How does a small helical protein grip a surface where acidic, basic and hydrophobic side chains lie side by side? It has to cover the nonpolar patches while finding partners for the polar groups it shields from water. That is the problem posed by this site on an (S)-ureidoglycine aminohydrolase cupin domain-containing protein from Pseudomonadota.

Target: MQPIHFKLEGDAQFGEAKPLGKPVGVPIAQARLALNEEVPQADIGFWECTVGSFEREIMQAEYSYFLKGAGRFTPVGGETIEFKAGDSMYFSANTHGVWEVDEPVCKTYVIFKDSAQ

Starting minibinder, 75 residues: QFDLTDEERAFYRRMPQRARYAALDHFLEGGDEAELRAALRAAGFDPDEFERFERAFRARHGDGAIKEFFMYYQN

This is the structural model for those sequences.
Amino acid sequence: MQPIHFKLEGDAQFGEAKPLGKPVGVPIAQARLALNEEVPQADIGFWECTVGSFEREIMQAEYSYFLKGAGRFTPVGGETIEFKAGDSMYFSANTHGVWEVDEPVCKTYVIFKDSAQ
Amino acid sequence: QFDLTDEERAFYRRMPQRARYAALDHFLEGGDEAELRAALRAAGFDPDEFERFERAFRARHGDGAIKEFFMYYQN
């Protein structure tokens, strides 16, 4: 089985930016994807997001590593988690919360297709 | 935000990321249905299944809710 080689080289690999979540105030964060690959158990790729705050539900379990950026995530009923470049996070399926992006984020993600994580 | 049924959650989970983004692009831009069908098929997702979901979702949640749905759950 040939491994998939993810090599993020620049802006041209990203799709168009789109508004994200349920925006909280301004500016409205915009997100875009690069190098997304679907494998049997997961979607894997790169995600960029501009400055802004938004509410969303993370429906599927996700592991992410932050290559750039800084901000916070506050899960409903939980404590605020501050993140920055070099950090990683794991989200269980159906995690609901608010993202606050202070510096433009780039992260690589593994989104698990099965709900049982 | 949404009170989703188990069927609605299962549908979303079956959609590959590329199909989810194709749907979001369509609802944000108001694009050509033929282009959406082609993009869904290229992403390995049945356009007829998508259309059945869309119709049922609009009937249950209202016409404007489908864009917000894809925005709210999109990674």
């Amino acid at each position: 089985m040939q491994p998939i080689h993810f090599k993020l080289e620049g802006d041209a690999q990203f799709g168009e930016a789109k508004p994200l979540g349920k925006p909280v105030g301004v500016p409205i964060a915009q997100a875009r994807l690069a190098l997304n690959e679907e494998v049997p158990q997961a979607d894997i790729g790169f995600w960029e997001c501009t400055v802004g705050s938004f509410e969303r539900e993370i429906m599927q379990a996700e592991y992410s590593y932050f290559l750039k950026g800084a901000g916070r995530f506050t899960p409903v009923g939980g404590e605020t988690i501050e993140f920055k470049a070099g950090d990683s996070m794991y989200f269980s399926a159906n995690t609901h919360g608010v993202w606050e992006v202070d510096e433009p984020v780039c992260k690589t993600y593994v989104i698990f297709k099965d709900s049982a994580q | 935000q949404f009170d989703l049924t188990d069927e609605e959650r299962a549908f979303y989970r079956r959609m590959p990321q590329r199909a989810r983004y194709a749907a979001l692009d369509h609802f944000l831009e108001g694009g050509d249905e033929a282009e959406l069908r082609a993009a869904l098929r290229a992403a390995g997702f049945d356009p007829d299944e998508f259309e059945r979901f869309e119709r049922a979702f609009r009937a249950r949640h209202g016409d404007g809710a489908i864009k917000e749905f894809f925005m709210y759950y999109q990674n």

All structures and effects on binding here are a prediction model's estimates, not measurements.

At the start, the binder's helix 1 lies against target Met59, helix 2 reaches from target Asn36 to Lys18, and helix 5 and the tail run along target Arg56 and Glu57. Each mutant is built on, and compared with, the current lead, the best design so far.

## Mutant 1: Y21W

The Y21W mutant is predicted to bind more strongly than the starting design. In helix 2, tyrosine rests against target Lys18 and Leu33. Tryptophan keeps these contacts and extends to Ala31 and Arg32, so its larger ring probably buries more of the target strand. The edit is carried forward.

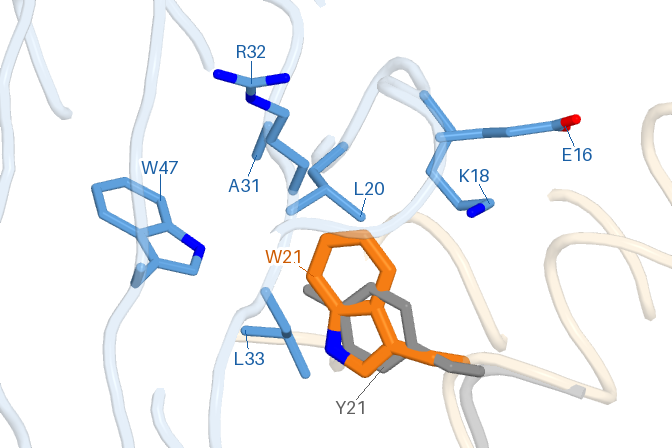
Y21W near target Lys18, Ala31, Arg32 and Leu33, with the old side chain gray, the new one orange and target residues blue. These views use one predicted model apiece and draw its polar contacts as dashes; the description keeps to bonds found in a majority of the models.

## Mutant 2: Q17R

With Q17R, predicted affinity falls. Binder Gln17, in helix 2, touches target Leu33, Asn36 and Asp43, with a backbone hydrogen bond to Asp43. Arginine bonds instead to target Asn36, Glu38 and Tyr109, while nearby binder residues lose packing against Met59, Gln60 and Glu38. Accommodating the longer side chain may displace its neighbors. Glutamine stays.

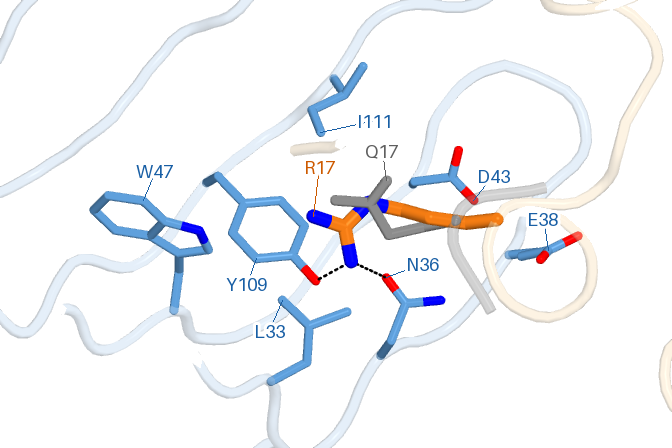
Q17R among target Asn36, Glu38, Asp43 and Tyr109.

## Mutant 3: R13Y and Q17H

With R13Y and Q17H in place, the binder is predicted to fall far short of the current lead. In helix 1, Tyr13 gives up arginine's salt bridge to target Asp114 and bonds to the Met59 backbone. Binder His17 trades the backbone bond with target Asp43 for a hydrogen bond to Asn36. Either exchange could be costly, and neither is kept.

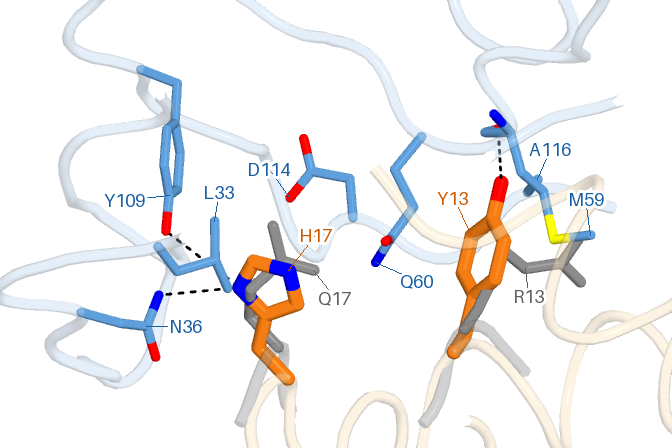
R13Y and Q17H with target Asn36, Met59, Gln60 and Asp114.

## Mutant 4: E54K and Q74I

Together, E54K and Q74I are predicted to render the binder more potent. In the tail, Ile74 preserves the backbone hydrogen bond to target Arg56 and adds nonpolar contact with target Leu20. Position 54, in helix 4, has no stable target contact before or after. The added packing is a plausible cause, but the edits are not separated. Both join the current lead.

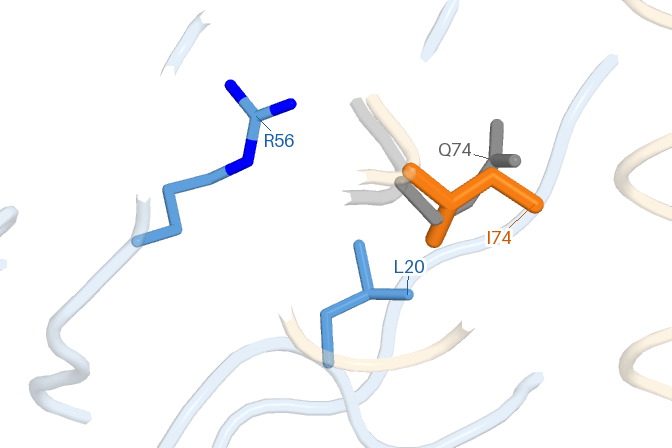
Q74I beside target Leu20 and Arg56.

## Mutant 5: R9L and M71Q

The bottom line on R9L with M71Q is much poorer predicted binding. In helix 1, Leu9 still touches target Met59 but cannot replace arginine's salt bridge to Glu57 or hydrogen bond to Asn94. In helix 5, Gln71 retains methionine's contacts and adds bonds to the target backbone at Pro19 and Gly21. Suspicion falls on the lost arginine, though glutamine may contribute. Both edits are dropped.

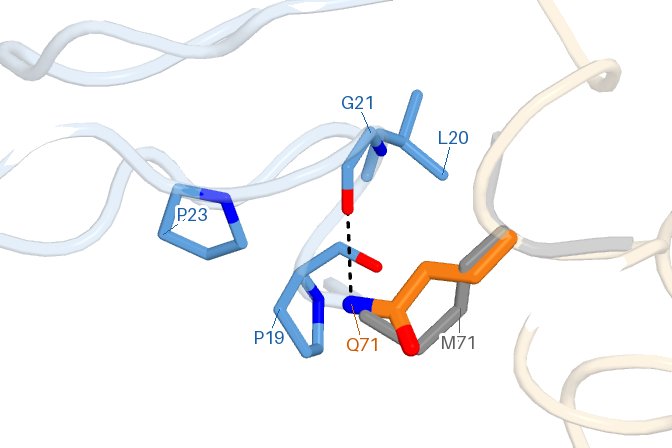
M71Q against target Pro19, Leu20 and Gly21.

## Mutant 6: Q17E and R20L

With Q17E and R20L, modelled binding deteriorates. Binder Glu17 loses touch with target Leu33 and sets a negative charge beside Asp43. Further along helix 2, leucine forfeits Arg20's hydrogen bond to target Gln60. Repulsion and the missing bond may both matter, and the current lead stands.

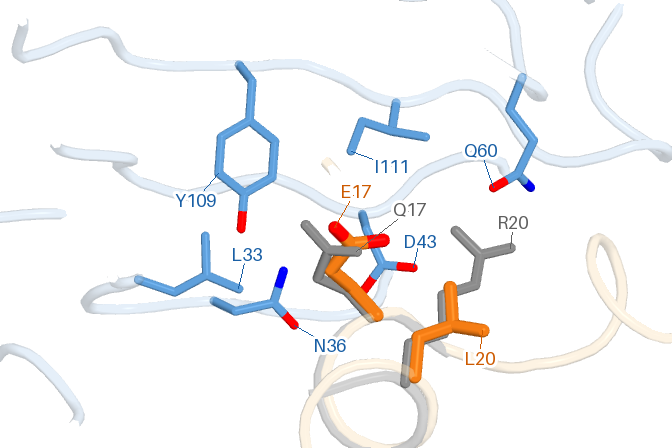
Q17E and R20L with target Leu33, Asp43 and Gln60.

## Mutant 7: N75Y

The N75Y mutant is expected to bind more weakly than the current lead. The binder's terminal asparagine has a backbone hydrogen bond with target Trp47, bonds to Lys107 and touches Ile111. Tyrosine packs more widely and bonds to target Glu62, but backbone bonds to Trp47, Asp43 and Glu57 disappear. The bulky ring may fit only by shifting the binder, and it is not retained.

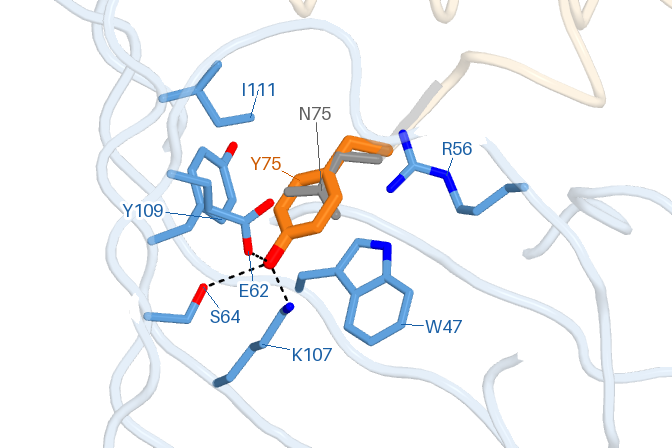
N75Y among target Trp47, Glu62, Lys107, Tyr109 and Ile111.

## Mutant 8: Q17D

With Q17D, computed affinity drops. The shorter aspartate gains a hydrogen bond to target Tyr109 but loses glutamine's packing with Leu33 and Asn36 and the backbone bond to Asp43. Reduced reach and an acid next to an acid are likely penalties. The current lead keeps Gln17.

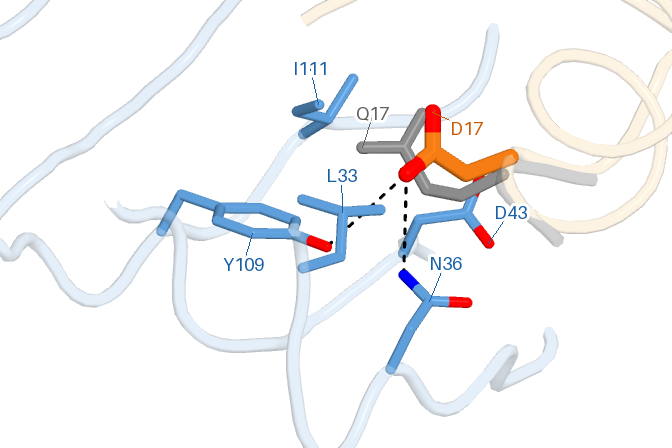
Q17D near target Leu33, Asn36, Asp43 and Tyr109.

## Mutant 9: R20M and I74M

Carrying R20M and I74M, the binder is predicted to underperform the current lead. Its Met20 only grazes target Gln60, where arginine forms a hydrogen bond, while its Met74 reproduces isoleucine's contacts. Elsewhere, binder Arg18 gains a salt bridge to target Glu38, and binder Gln17 loses its bond to Asp43. Position 20 looks the likelier cause, but this is unproven. Neither edit is kept.

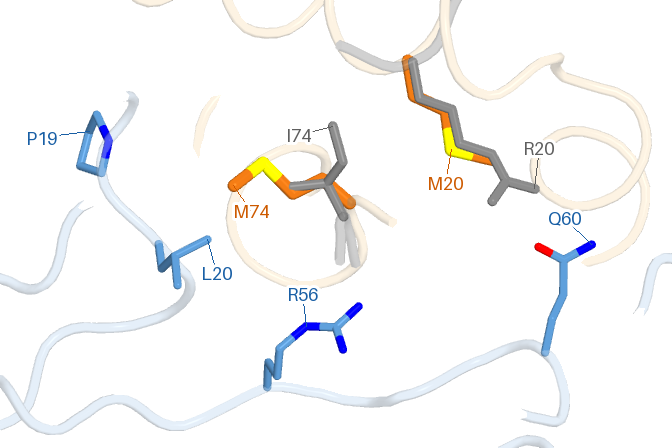
I74M and R20M with target Leu20, Arg56 and Gln60.

## Mutant 10: Y72I

Y72I makes the modelled binder less potent. In helix 5, Tyr72 spreads across target Lys22, Glu55, Arg56 and Glu57 and hydrogen-bonds to Glu55. Isoleucine retains only the Arg56 packing and the backbone pairing with Glu57. A compact, branched side chain apparently cannot cover what a flat ring does, so tyrosine stays.

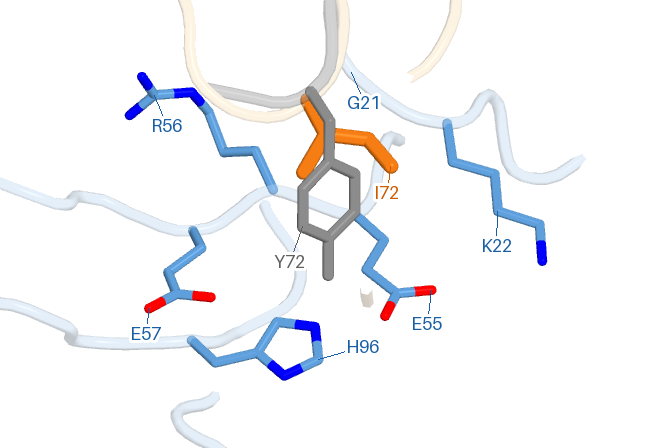
Y72I beside target Lys22, Glu55, Arg56 and Glu57.

## Mutant 11: Y12L

The verdict on Y12L is far poorer predicted binding. Tyrosine and leucine both contact target Met59 from helix 1, although in the mutant, binder Gln17 exchanges target Leu33 and Asn36 for Ile111. The contacts do not readily explain so large a loss. The edit is discarded.

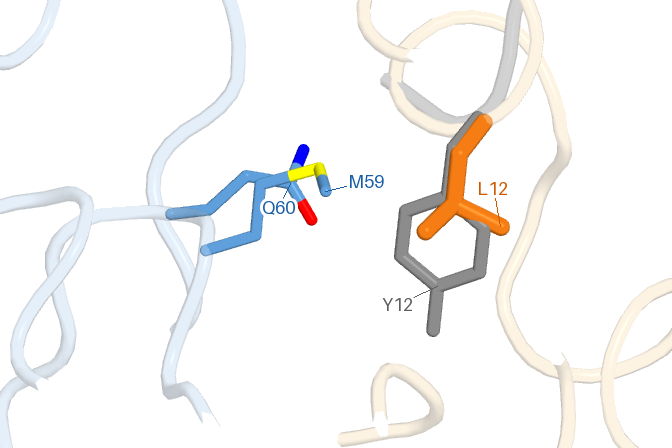
Y12L next to target Met59 and Gln60.

## Mutant 12: R13N and R20L

With R13N and R20L, computed binding deteriorates sharply. Binder Asn13 replaces arginine's packing against target Gln60 with a backbone hydrogen bond, and leucine at position 20 finds no lasting partner. Binder Tyr73 also loses its bond to target Glu57. The long arginines may help seat the binder around target Gln60, though their shares are unresolved. Both arginines remain.

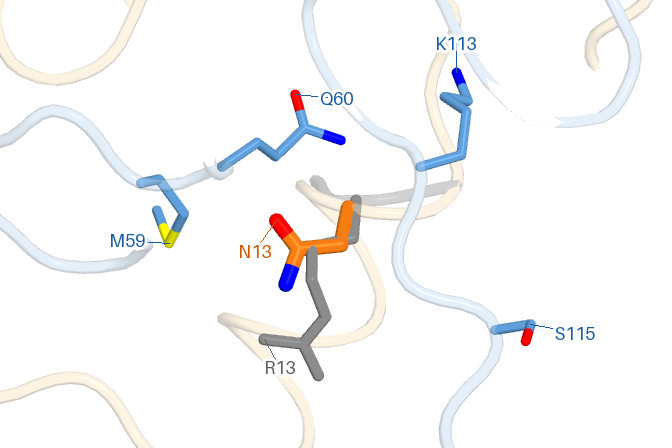
R13N near target Met59 and Gln60.

## Mutant 13: N75T

The N75T mutant is predicted to bind more strongly than the current lead. Threonine gives up asparagine's bonds to target Trp47 and Lys107, bonds instead to Arg56 and Glu62, and nestles against Trp47 and Ile111. Binder Gln17 also gains a hydrogen bond to target Tyr109. A small side chain bearing both a methyl and a hydroxyl seems to suit this mixed pocket. The edit is carried forward.

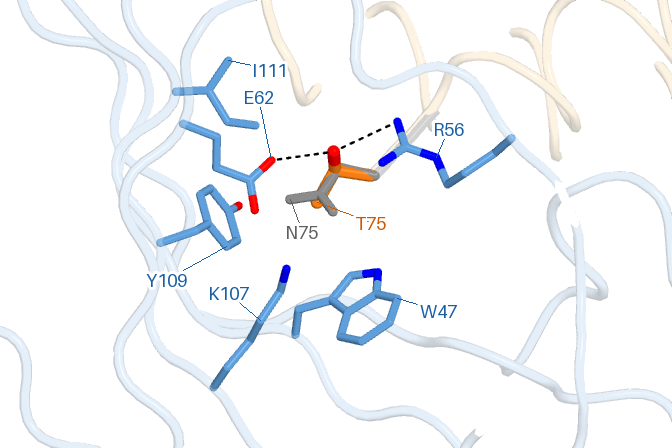
N75T among target Trp47, Arg56, Glu62 and Ile111.

## Mutant 14: T75V

With T75V, predicted affinity falls. Valine has nearly threonine's shape, with a methyl replacing the hydroxyl, which makes this a clean comparison. Contact with target Trp47 and Ile111 survives, but the hydrogen bonds to Arg56 and Glu62 vanish, suggesting that the hydroxyl matters. Threonine stays.

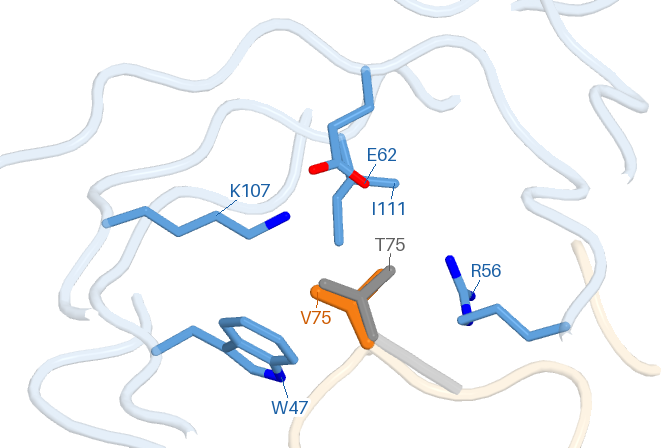
T75V with target Trp47, Arg56, Glu62 and Ile111.

## Mutant 15: R20P

With R20P in place, the binder is expected to trail the current lead by a wide margin. Arginine's hydrogen bond to target Gln60 goes, as does binder Gln17's contact with target Tyr109. Proline also lacks the amide hydrogen that a helix uses, so it may distort helix 2. The edit is dropped.

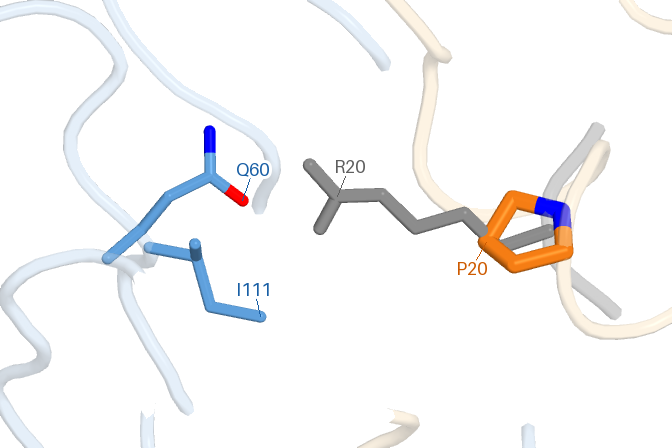
R20P with target Gln60 and Ile111.

## Mutant 16: Y72F

Y72F leaves predicted potency about the same. Phenylalanine loses the hydrogen bond to target Glu55 but covers the same residues as tyrosine and also touches target His96. Set beside Y72I, this suggests that the ring matters more than the hydroxyl. The current lead keeps tyrosine.

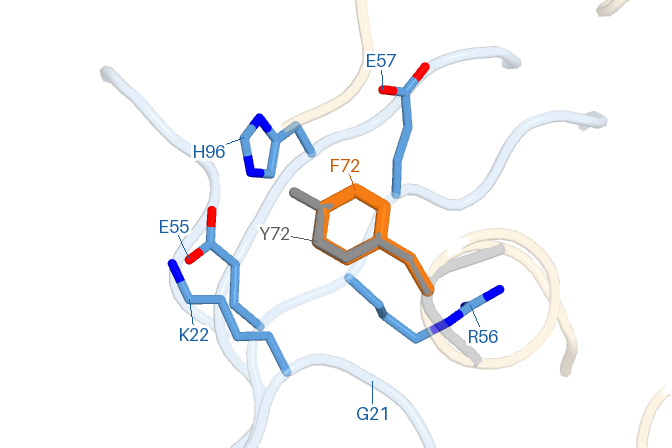
Y72F among target Lys22, Glu55, Arg56, Glu57 and His96.

## Mutant 17: M71L

For M71L, the upshot is poorer predicted binding. Leucine maintains the backbone pairing with target Gly21 and the contact with Pro19, but no longer reaches target Leu20. Methionine's longer, flexible chain probably follows this loop better, and it is retained.

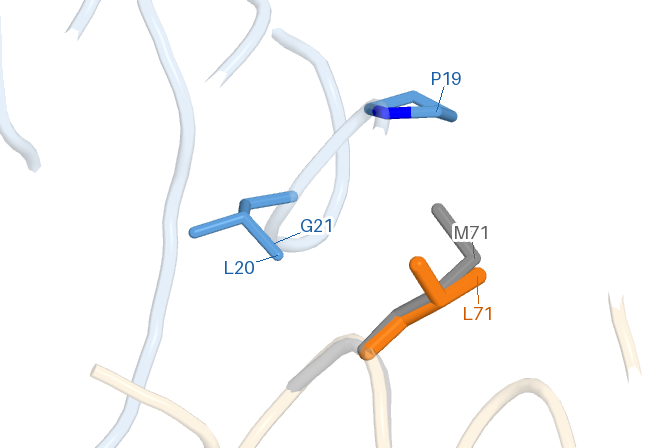
M71L against target Pro19, Leu20 and Gly21.

## What this target wants

The best design is mutant 13, which carries Y21W, E54K, Q74I and N75T. It is predicted to bind far better than the starting design, and its interface is modelled with confidence.

Final sequence: QFDLTDEERAFYRRMPQRARWAALDHFLEGGDEAELRAALRAAGFDPDEFERFKRAFRARHGDGAIKEFFMYYIT

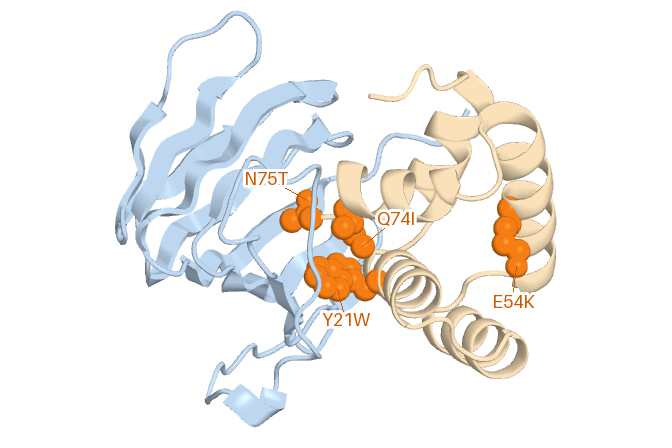
The final complex, with the target pale blue, the binder pale orange and side chains that differ from the start as orange spheres.

The predictions favor broad aromatic side chains on the binder: tryptophan at 21 over target Ala31 to Leu33, tyrosine at 12 against target Met59, and tyrosine or phenylalanine at 72 across target Glu55 to Glu57. Toward the binder's end, they favor flexible methionine at 71 and small, hydroxyl-bearing threonine at 75. Its Ile74 and Lys54 are supported only as a pair.

Among the binder's polar positions, the predictions favor neutral glutamine at 17 beside target Asp43, and arginines at 9, 13 and 20 facing target Glu57 and Gln60, although the evidence for these arginines comes mostly from combined edits. They disfavor either charge at 17, proline at 20, branched aliphatic replacements at 12, 71 and 72, and a bulky or purely nonpolar residue at 75.